Interviewer: The target is a flavodoxin-like domain-containing protein from the Asgard group.

Target sequence: MNYLVVYYSRTGNNRTIAESIASQLSADIDEIIDKKGRQGRLNWLRAGRDSRAGNLTEIEYQKNPQDYDTIIIGAPIWAWSPIPPLRTYLKEVDLKGKRVAFFICSQSDAYINMFQTLAEMTPDSEHIGNFGIQEKRFKNEDYSADLEAFIDKIR

Starting minibinder: QSIMEKLLDWMFKSESDLREFLSGDDEDNAEVVVANFAEEQDVNPTPEEPEKGIELARKFRAYLKSQ

The two are predicted to dock like this:
Amino acid sequence: MNYLVVYYSRTGNNRTIAESIASQLSADIDEIIDKKGRQGRLNWLRAGRDSRAGNLTEIEYQKNPQDYDTIIIGAPIWAWSPIPPLRTYLKEVDLKGKRVAFFICSQSDAYINMFQTLAEMTPDSEHIGNFGIQEKRFKNEDYSADLEAFIDKIR
Amino acid sequence: QSIMEKLLDWMFKSESDLREFLSGDDEDNAEVVVANFAEEQDVNPTPEEPEKGIELARKFRAYLKSQ
């Protein structure tokens, strides 16, 4: 089984989760780079608006998902909506016939409903599992057992 | 400090950017303000009563427009 972990992270939380998954699966790892400026308060407000509007953005990434059997994709949520770099990635890559899992570290429990939205955006993939965690729990609690259960499920 | 007091403090600290962001025709930008506040401040991701936060943001927009 050939694994790829793909992630977007603004504050590092989803990067940390991505690195743990990649280590436990001996997976390759790839970062989605959003080329639009997201730094500064005004740009951050515009980022939230872009996310709510369903807008795309300009991105960079290095790995081709077609080279892998299983793709594990992680990102935060902005303004309670799928973020533009993730929307763009899912539109640009071909995940048809792949085993796909998602993970989200977010401020709210909005990830519960978001996994259904992400599955609908990848209708030709086999959805094999989801991992969601609120940032408060990520920072303050030992989530390792929950993460290991997710990894065992998707292995 | 209450979540509403934190939101108000955050809005005043962000006044310059919020004036520009809220000056347009889209009154629903208040929801974006609340969502971004929660994310940026690492607080409960939604105020306990999100409608109160959105109403406060709309009042702040009106305040900015009155100046």

Designer: Every structure and outcome here is computed, not measured.

Interviewer: Binder S14, in helix 1, hydrogen-bonds to target R41. How does S14→M alter the interaction?

Designer: It leaves the predicted interaction about level. Methionine rests against R41, perhaps trading the hydrogen bond for packing of similar worth. The starting design stays the parent, which only a better mutant replaces.

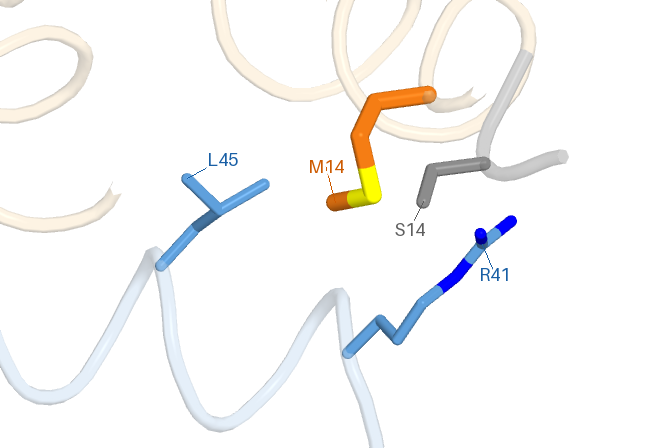
S14→M beside target R41 and L45, with the old side chain gray, the new orange and target residues blue. Dashes in these pictures mark polar contacts in a single prediction; a bond that most other predictions lack is treated as absent in the text.

Interviewer: Loop residue D42 hydrogen-bonds to target Q107. Is the binder improved by D42→Q?

Designer: It appears not; predicted binding worsens. No reliable pose emerges, so I can only infer that aspartate's shorter reach or charge suits this spot.

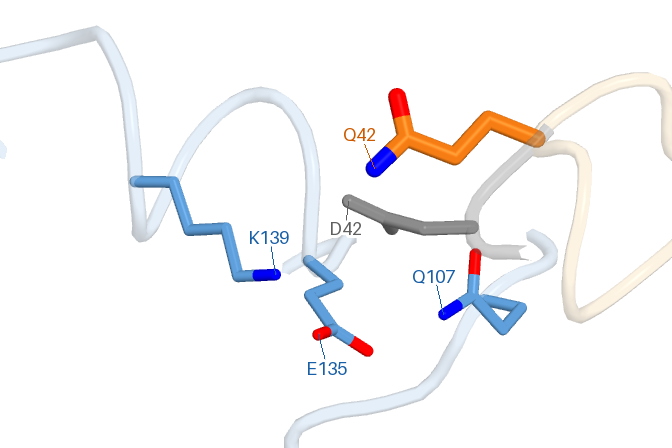
D42→Q overlaid on the parent's pose, near target Q107, E135 and K139.

Interviewer: Binder W10 grazes target R41 and L45, D17 lies against target R41, and A35 against target A79 and W80. Tell me whether W10→F + D17→E + A35→M affects binding.

Designer: It seems to: modelled binding weakens sharply, and the binder's placement is uncertain. This mutant alone cannot apportion the blame.

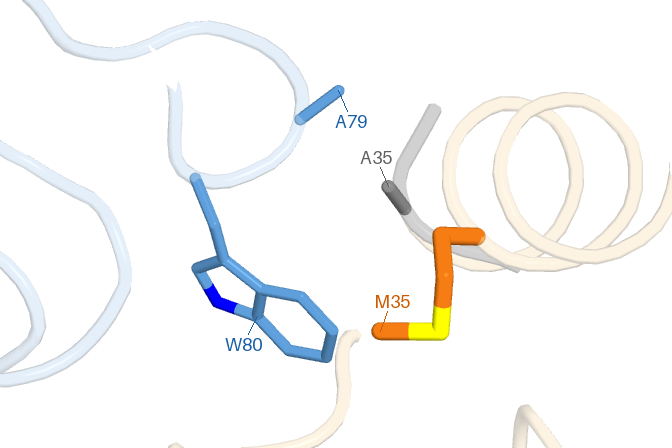
A35→M with target A79 and W80.

Interviewer: Binder F21, in helix 1, leans on target L45 and R49. True or false: F21→I would boost affinity.

Designer: False; predicted affinity goes down, with no dependable pose. The smaller, branched isoleucine may cover leucine and the arginine's carbon stem less well than a flat ring does.

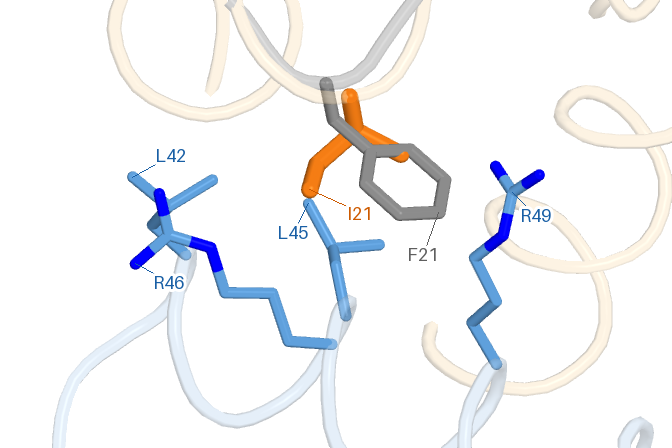
F21→I overlaid on the parent's pose, facing target L42, L45, R46 and R49.

Interviewer: Binder D26, in a loop, touches target R49 and forms a salt bridge with it. Could you say whether D26→N is favourable?

Designer: Unfavourable, by prediction, and the new contacts are unresolved. Asparagine keeps the size but drops the charge, suggesting that attraction to arginine matters here.

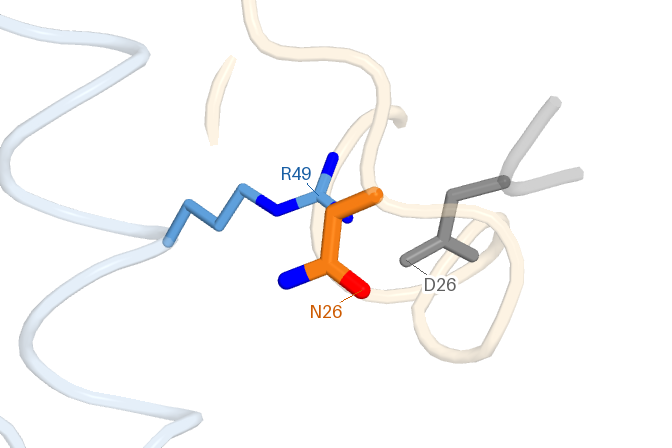
D26→N overlaid on the parent's pose, beside target R49.

Interviewer: Binder E31, in helix 2, forms a salt bridge with target R52 and touches target W80. What does E31→S do to the interaction?

Designer: The computed interaction is greatly diminished, without a trustworthy pose. Serine, short and neutral, probably supplies neither contact.

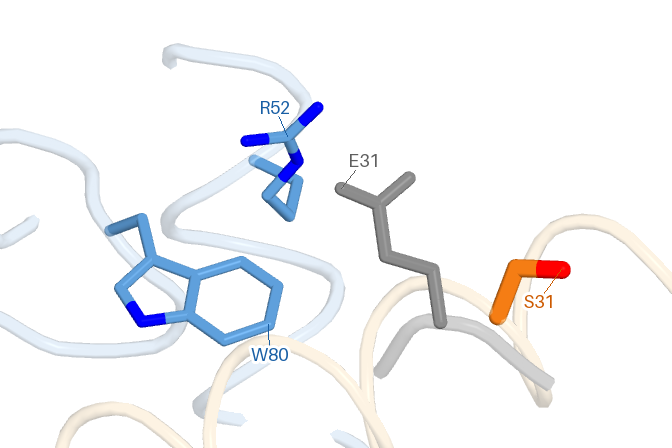
E31→S overlaid on the parent's pose, with target R52 and W80.

Interviewer: Binder E39 meets target W44 and Q107, close to the like charge of target E135. Is E39→M an improvement?

Designer: It appears not; modelled binding worsens and the pose is doubtful. Removing the charge seems insufficient, perhaps because this position also needs a polar tip.

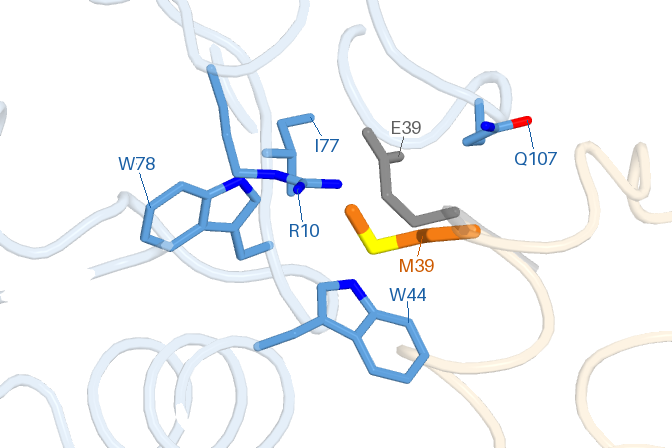
E39→M among target R10, W44, I77, W78 and Q107.

Interviewer: Tell me whether E39→D, shortening that same side chain against target W44 and Q107, affects binding.

Designer: It seems to: predicted binding weakens, again with no settled pose. Aspartate may lose reach while keeping the charge.

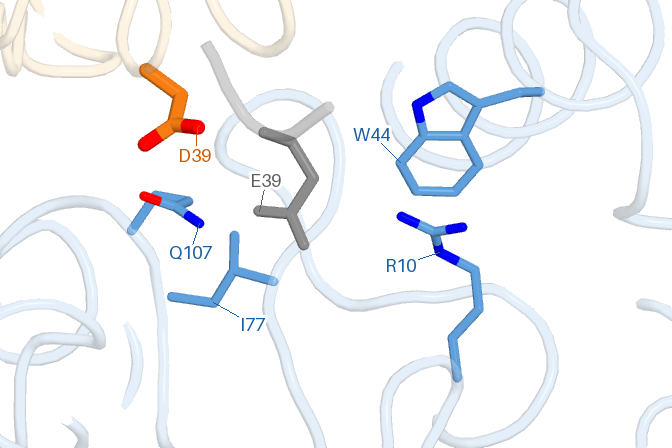
E39→D overlaid on the parent's pose, near target R10, W44, I77 and Q107.

Interviewer: Binder D17 sits against target R41. True or false: D17→E alone would raise affinity.

Designer: False; expected affinity falls. The contacts are uncertain, but since the charge is unchanged, the extra length may fit poorly.

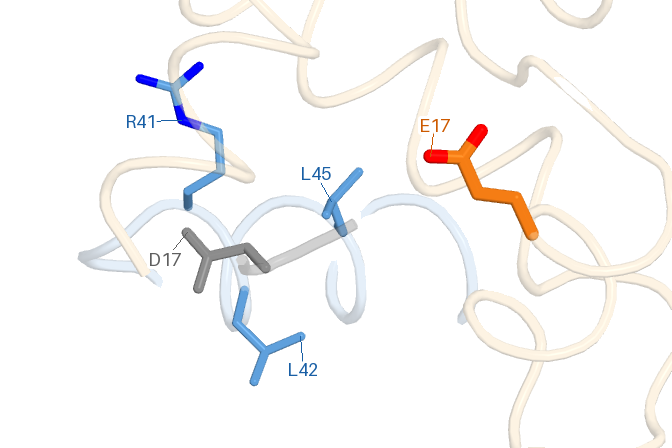
D17→E overlaid on the parent's pose, by target R41, L42 and L45.

Interviewer: Binder G53, in helix 3, has no consistent target contact. Is G53→A a favourable change?

Designer: No, it is predicted to be unfavourable, with no convincing pose. The contacts don't explain why. The starting design is still the parent.

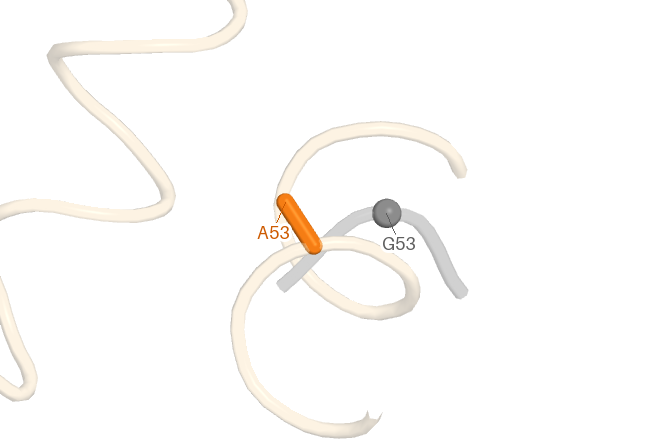
G53→A overlaid on the parent's pose, with no target residue close enough to draw.

Interviewer: Binder S14 hydrogen-bonds to target R41, while S16 in helix 1 and P50 in helix 3 make no lasting target contact. How does S14→M + S16→P + P50→V alter the interaction?

Designer: The predicted interaction is greatly enhanced, and this mutant becomes the parent. M14 packs against target R41 and L45, V50 reaches target W80, and P16 stays off the interface. Both new contacts add hydrophobic packing, which plausibly helps. S14→M alone is neutral, so one or both of its partners probably matter, but neither is tested separately.

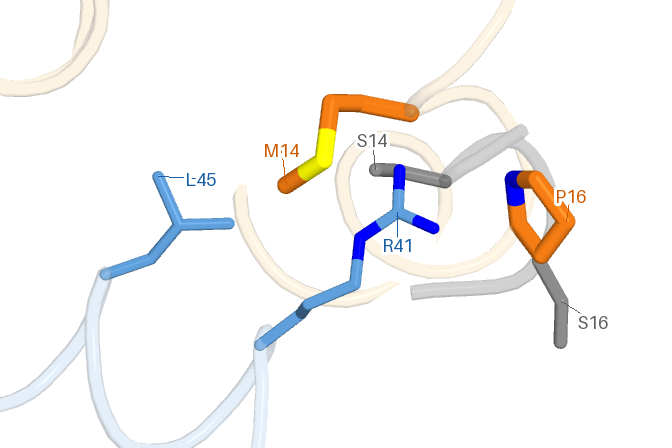
S14→M + S16→P with target R41 and L45.

Interviewer: In this parent, helix 2's A35 nestles against target A79 and W80. Is the binder improved by A35→Y?

Designer: It appears not; computed binding worsens. Tyrosine keeps those neighbours and adds target R52. Binder A38 gains target W80, and binder E39 hydrogen-bonds to the target backbone at Q107 and S108. However, binder N36 loses its hydrogen bond to target W44's backbone, and binder V50 leaves W80. The bulky ring probably shifts the binder out of a better fit.

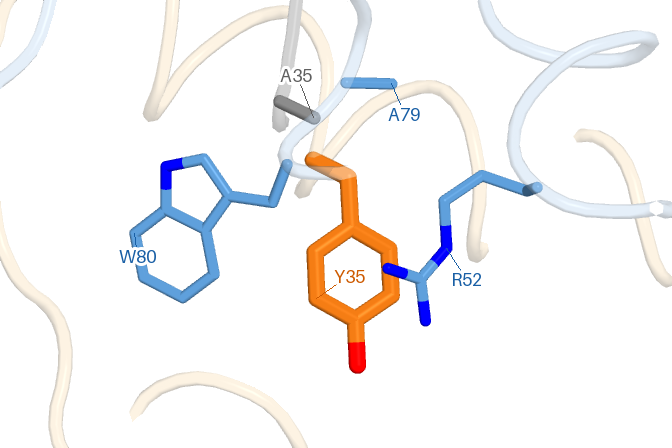
A35→Y against target R52, A79 and W80.

Interviewer: Tell me whether A35→M alone, at that same contact with target A79 and W80, affects binding.

Designer: It seems to: predicted binding weakens severely, leaving no credible pose. Even a flexible side chain may be too large where the helix approaches so closely.

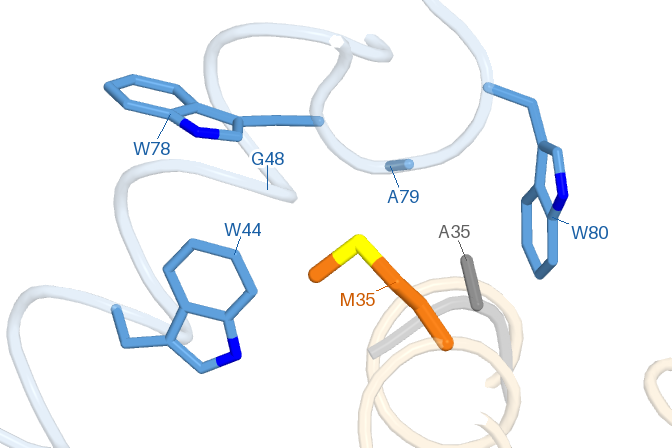
A35→M among target W44, G48, W78, A79 and W80.

Interviewer: Binder F21 now covers target L45, R46 and R49. True or false: F21→W would boost affinity.

Designer: False; modelled affinity drops steeply, and the arrangement is unclear. With isoleucine also worse, the site seems to prefer phenylalanine's particular size and shape.

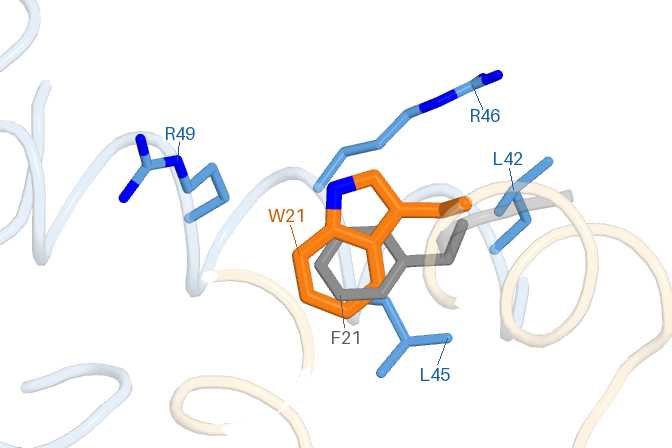
F21→W overlaid on the parent's pose, facing target L42, L45, R46 and R49.

Interviewer: Binder V32 tucks against target G48, R49 and R52. Could you say whether V32→N is favourable?

Designer: Strongly unfavourable in the prediction, with no firm placement. Glycine and the arginine stems probably offer a largely nonpolar surface, where an amide would shed water without finding hydrogen-bond partners.

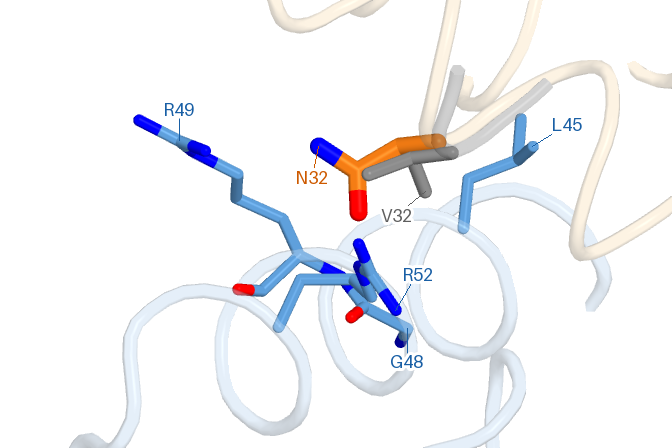
V32→N overlaid on the parent's pose, near target L45, G48, R49 and R52.

Interviewer: Binder E31 retains its salt bridge to target R52. State how E31→K alters the interaction.

Designer: The predicted interaction is much diminished, and no pose is reliable. Lysine presumably repels the arginine. Together with the serine mutant, this argues for a negative charge here.

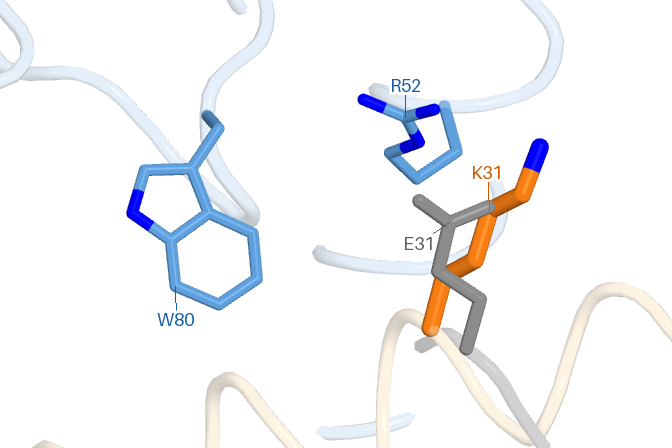
E31→K beside target R52 and W80.

Interviewer: Binder M14 contacts target R41 and L45, D26 now only brushes target R49, and A35 meets target A79 and W80. Does M14→L + D26→L + A35→I improve the binder?

Designer: It appears not; expected binding worsens. Neither leucine holds a target contact, while I35 adds target R52. Binder E15 and D25 gain salt bridges to target R41 and R49 respectively, and binder F21 reaches target L42. But binder E20 loses its bridge to target R46, and binder V32 leaves target G48 and R52. The rearrangement may cost more than it returns, though no single mutation can be blamed.

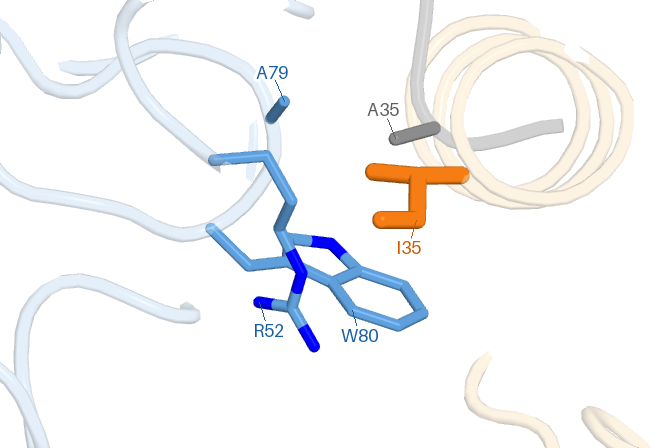
A35→I with target R52, A79 and W80.

Interviewer: In the parent, E39 touches target Q107 and hydrogen-bonds to target A79's backbone. Tell me whether E39→Q affects binding.

Designer: It seems to: predicted binding improves, making this the new parent. Q39 lies against target W44 and Q107 and hydrogen-bonds to the target backbone at I77 and A79. Glutamine keeps glutamate's reach, unlike aspartate, and a polar tip, unlike methionine. Being neutral and able to donate hydrogen bonds probably helps it suit this target loop.

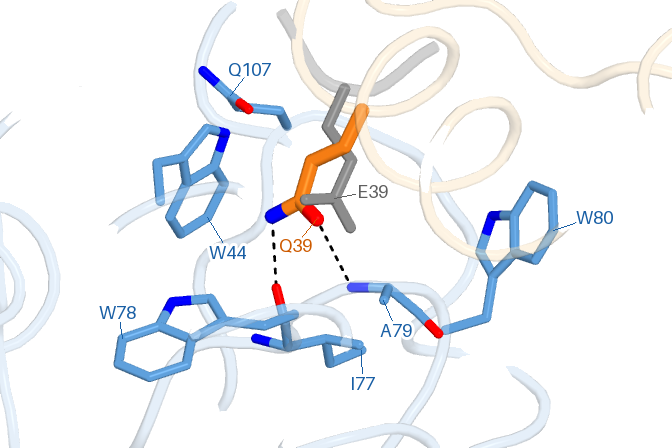
E39→Q among target W44, I77, A79 and Q107.

Interviewer: Binder D28, in helix 2, has no persistent target contact. Is D28→I favourable?

Designer: Yes, it is predicted to be favourable, and it is kept. I28 packs against target R49, R52 and A53, plausibly extending the nonpolar patch beside binder V32. Target R49 gains a salt bridge from binder D26 and a hydrogen bond from binder N29, and binder D42 hydrogen-bonds to target Q107. Binder Q39 loses its W44 contact and both backbone bonds, so those seem dispensable here.

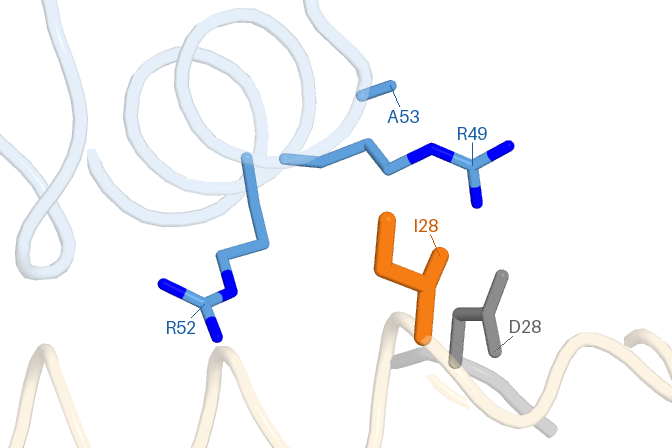
D28→I beside target R49, R52 and A53.

Interviewer: Which design ranks best overall?

Designer: The one carrying S14→M + S16→P + D28→I + E39→Q + P50→V. It ranks far above the start, with a confidently predicted interface.

Its sequence: QSIMEKLLDWMFKMEPDLREFLSGDDEINAEVVVANFAQEQDVNPTPEEVEKGIELARKFRAYLKSQ

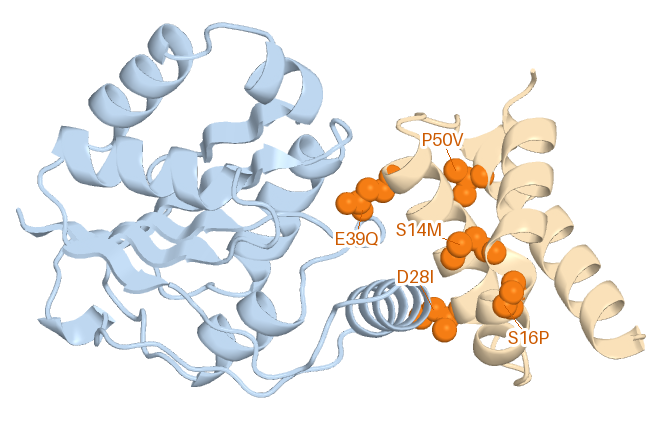
The whole final complex, with the target pale blue, the binder pale orange and side chains that differ from the start as orange spheres.

Interviewer: What does this target want from a binder?

Designer: The predictions favour hydrophobic packing along the target's arginine-rich helical stretch, from R41 to A53. Binder M14, L18 and F21 gather around target L45, while binder I28 and V32 cover target R49 and R52. Acidic side chains complement that packing: binder D17, E20, D26 and E31 pair with target R41, R46, R49 and R52 respectively.

At the target's loops, they favour a small alanine at binder position 35, against target A79 and W80, with binder V50 also touching W80. Polar groups complete the interface: binder N36 hydrogen-bonds to target W44's backbone, and binder Q39, D42 and N44 meet target Q107.

They argue against enlarging binder A35, replacing F21 with isoleucine or tryptophan, putting an amide at 32, or removing the negative charge at 26 or 31. Even conservative mutations need care, since lengthening binder D17 or shortening E39 weakens predicted binding with the charge unchanged.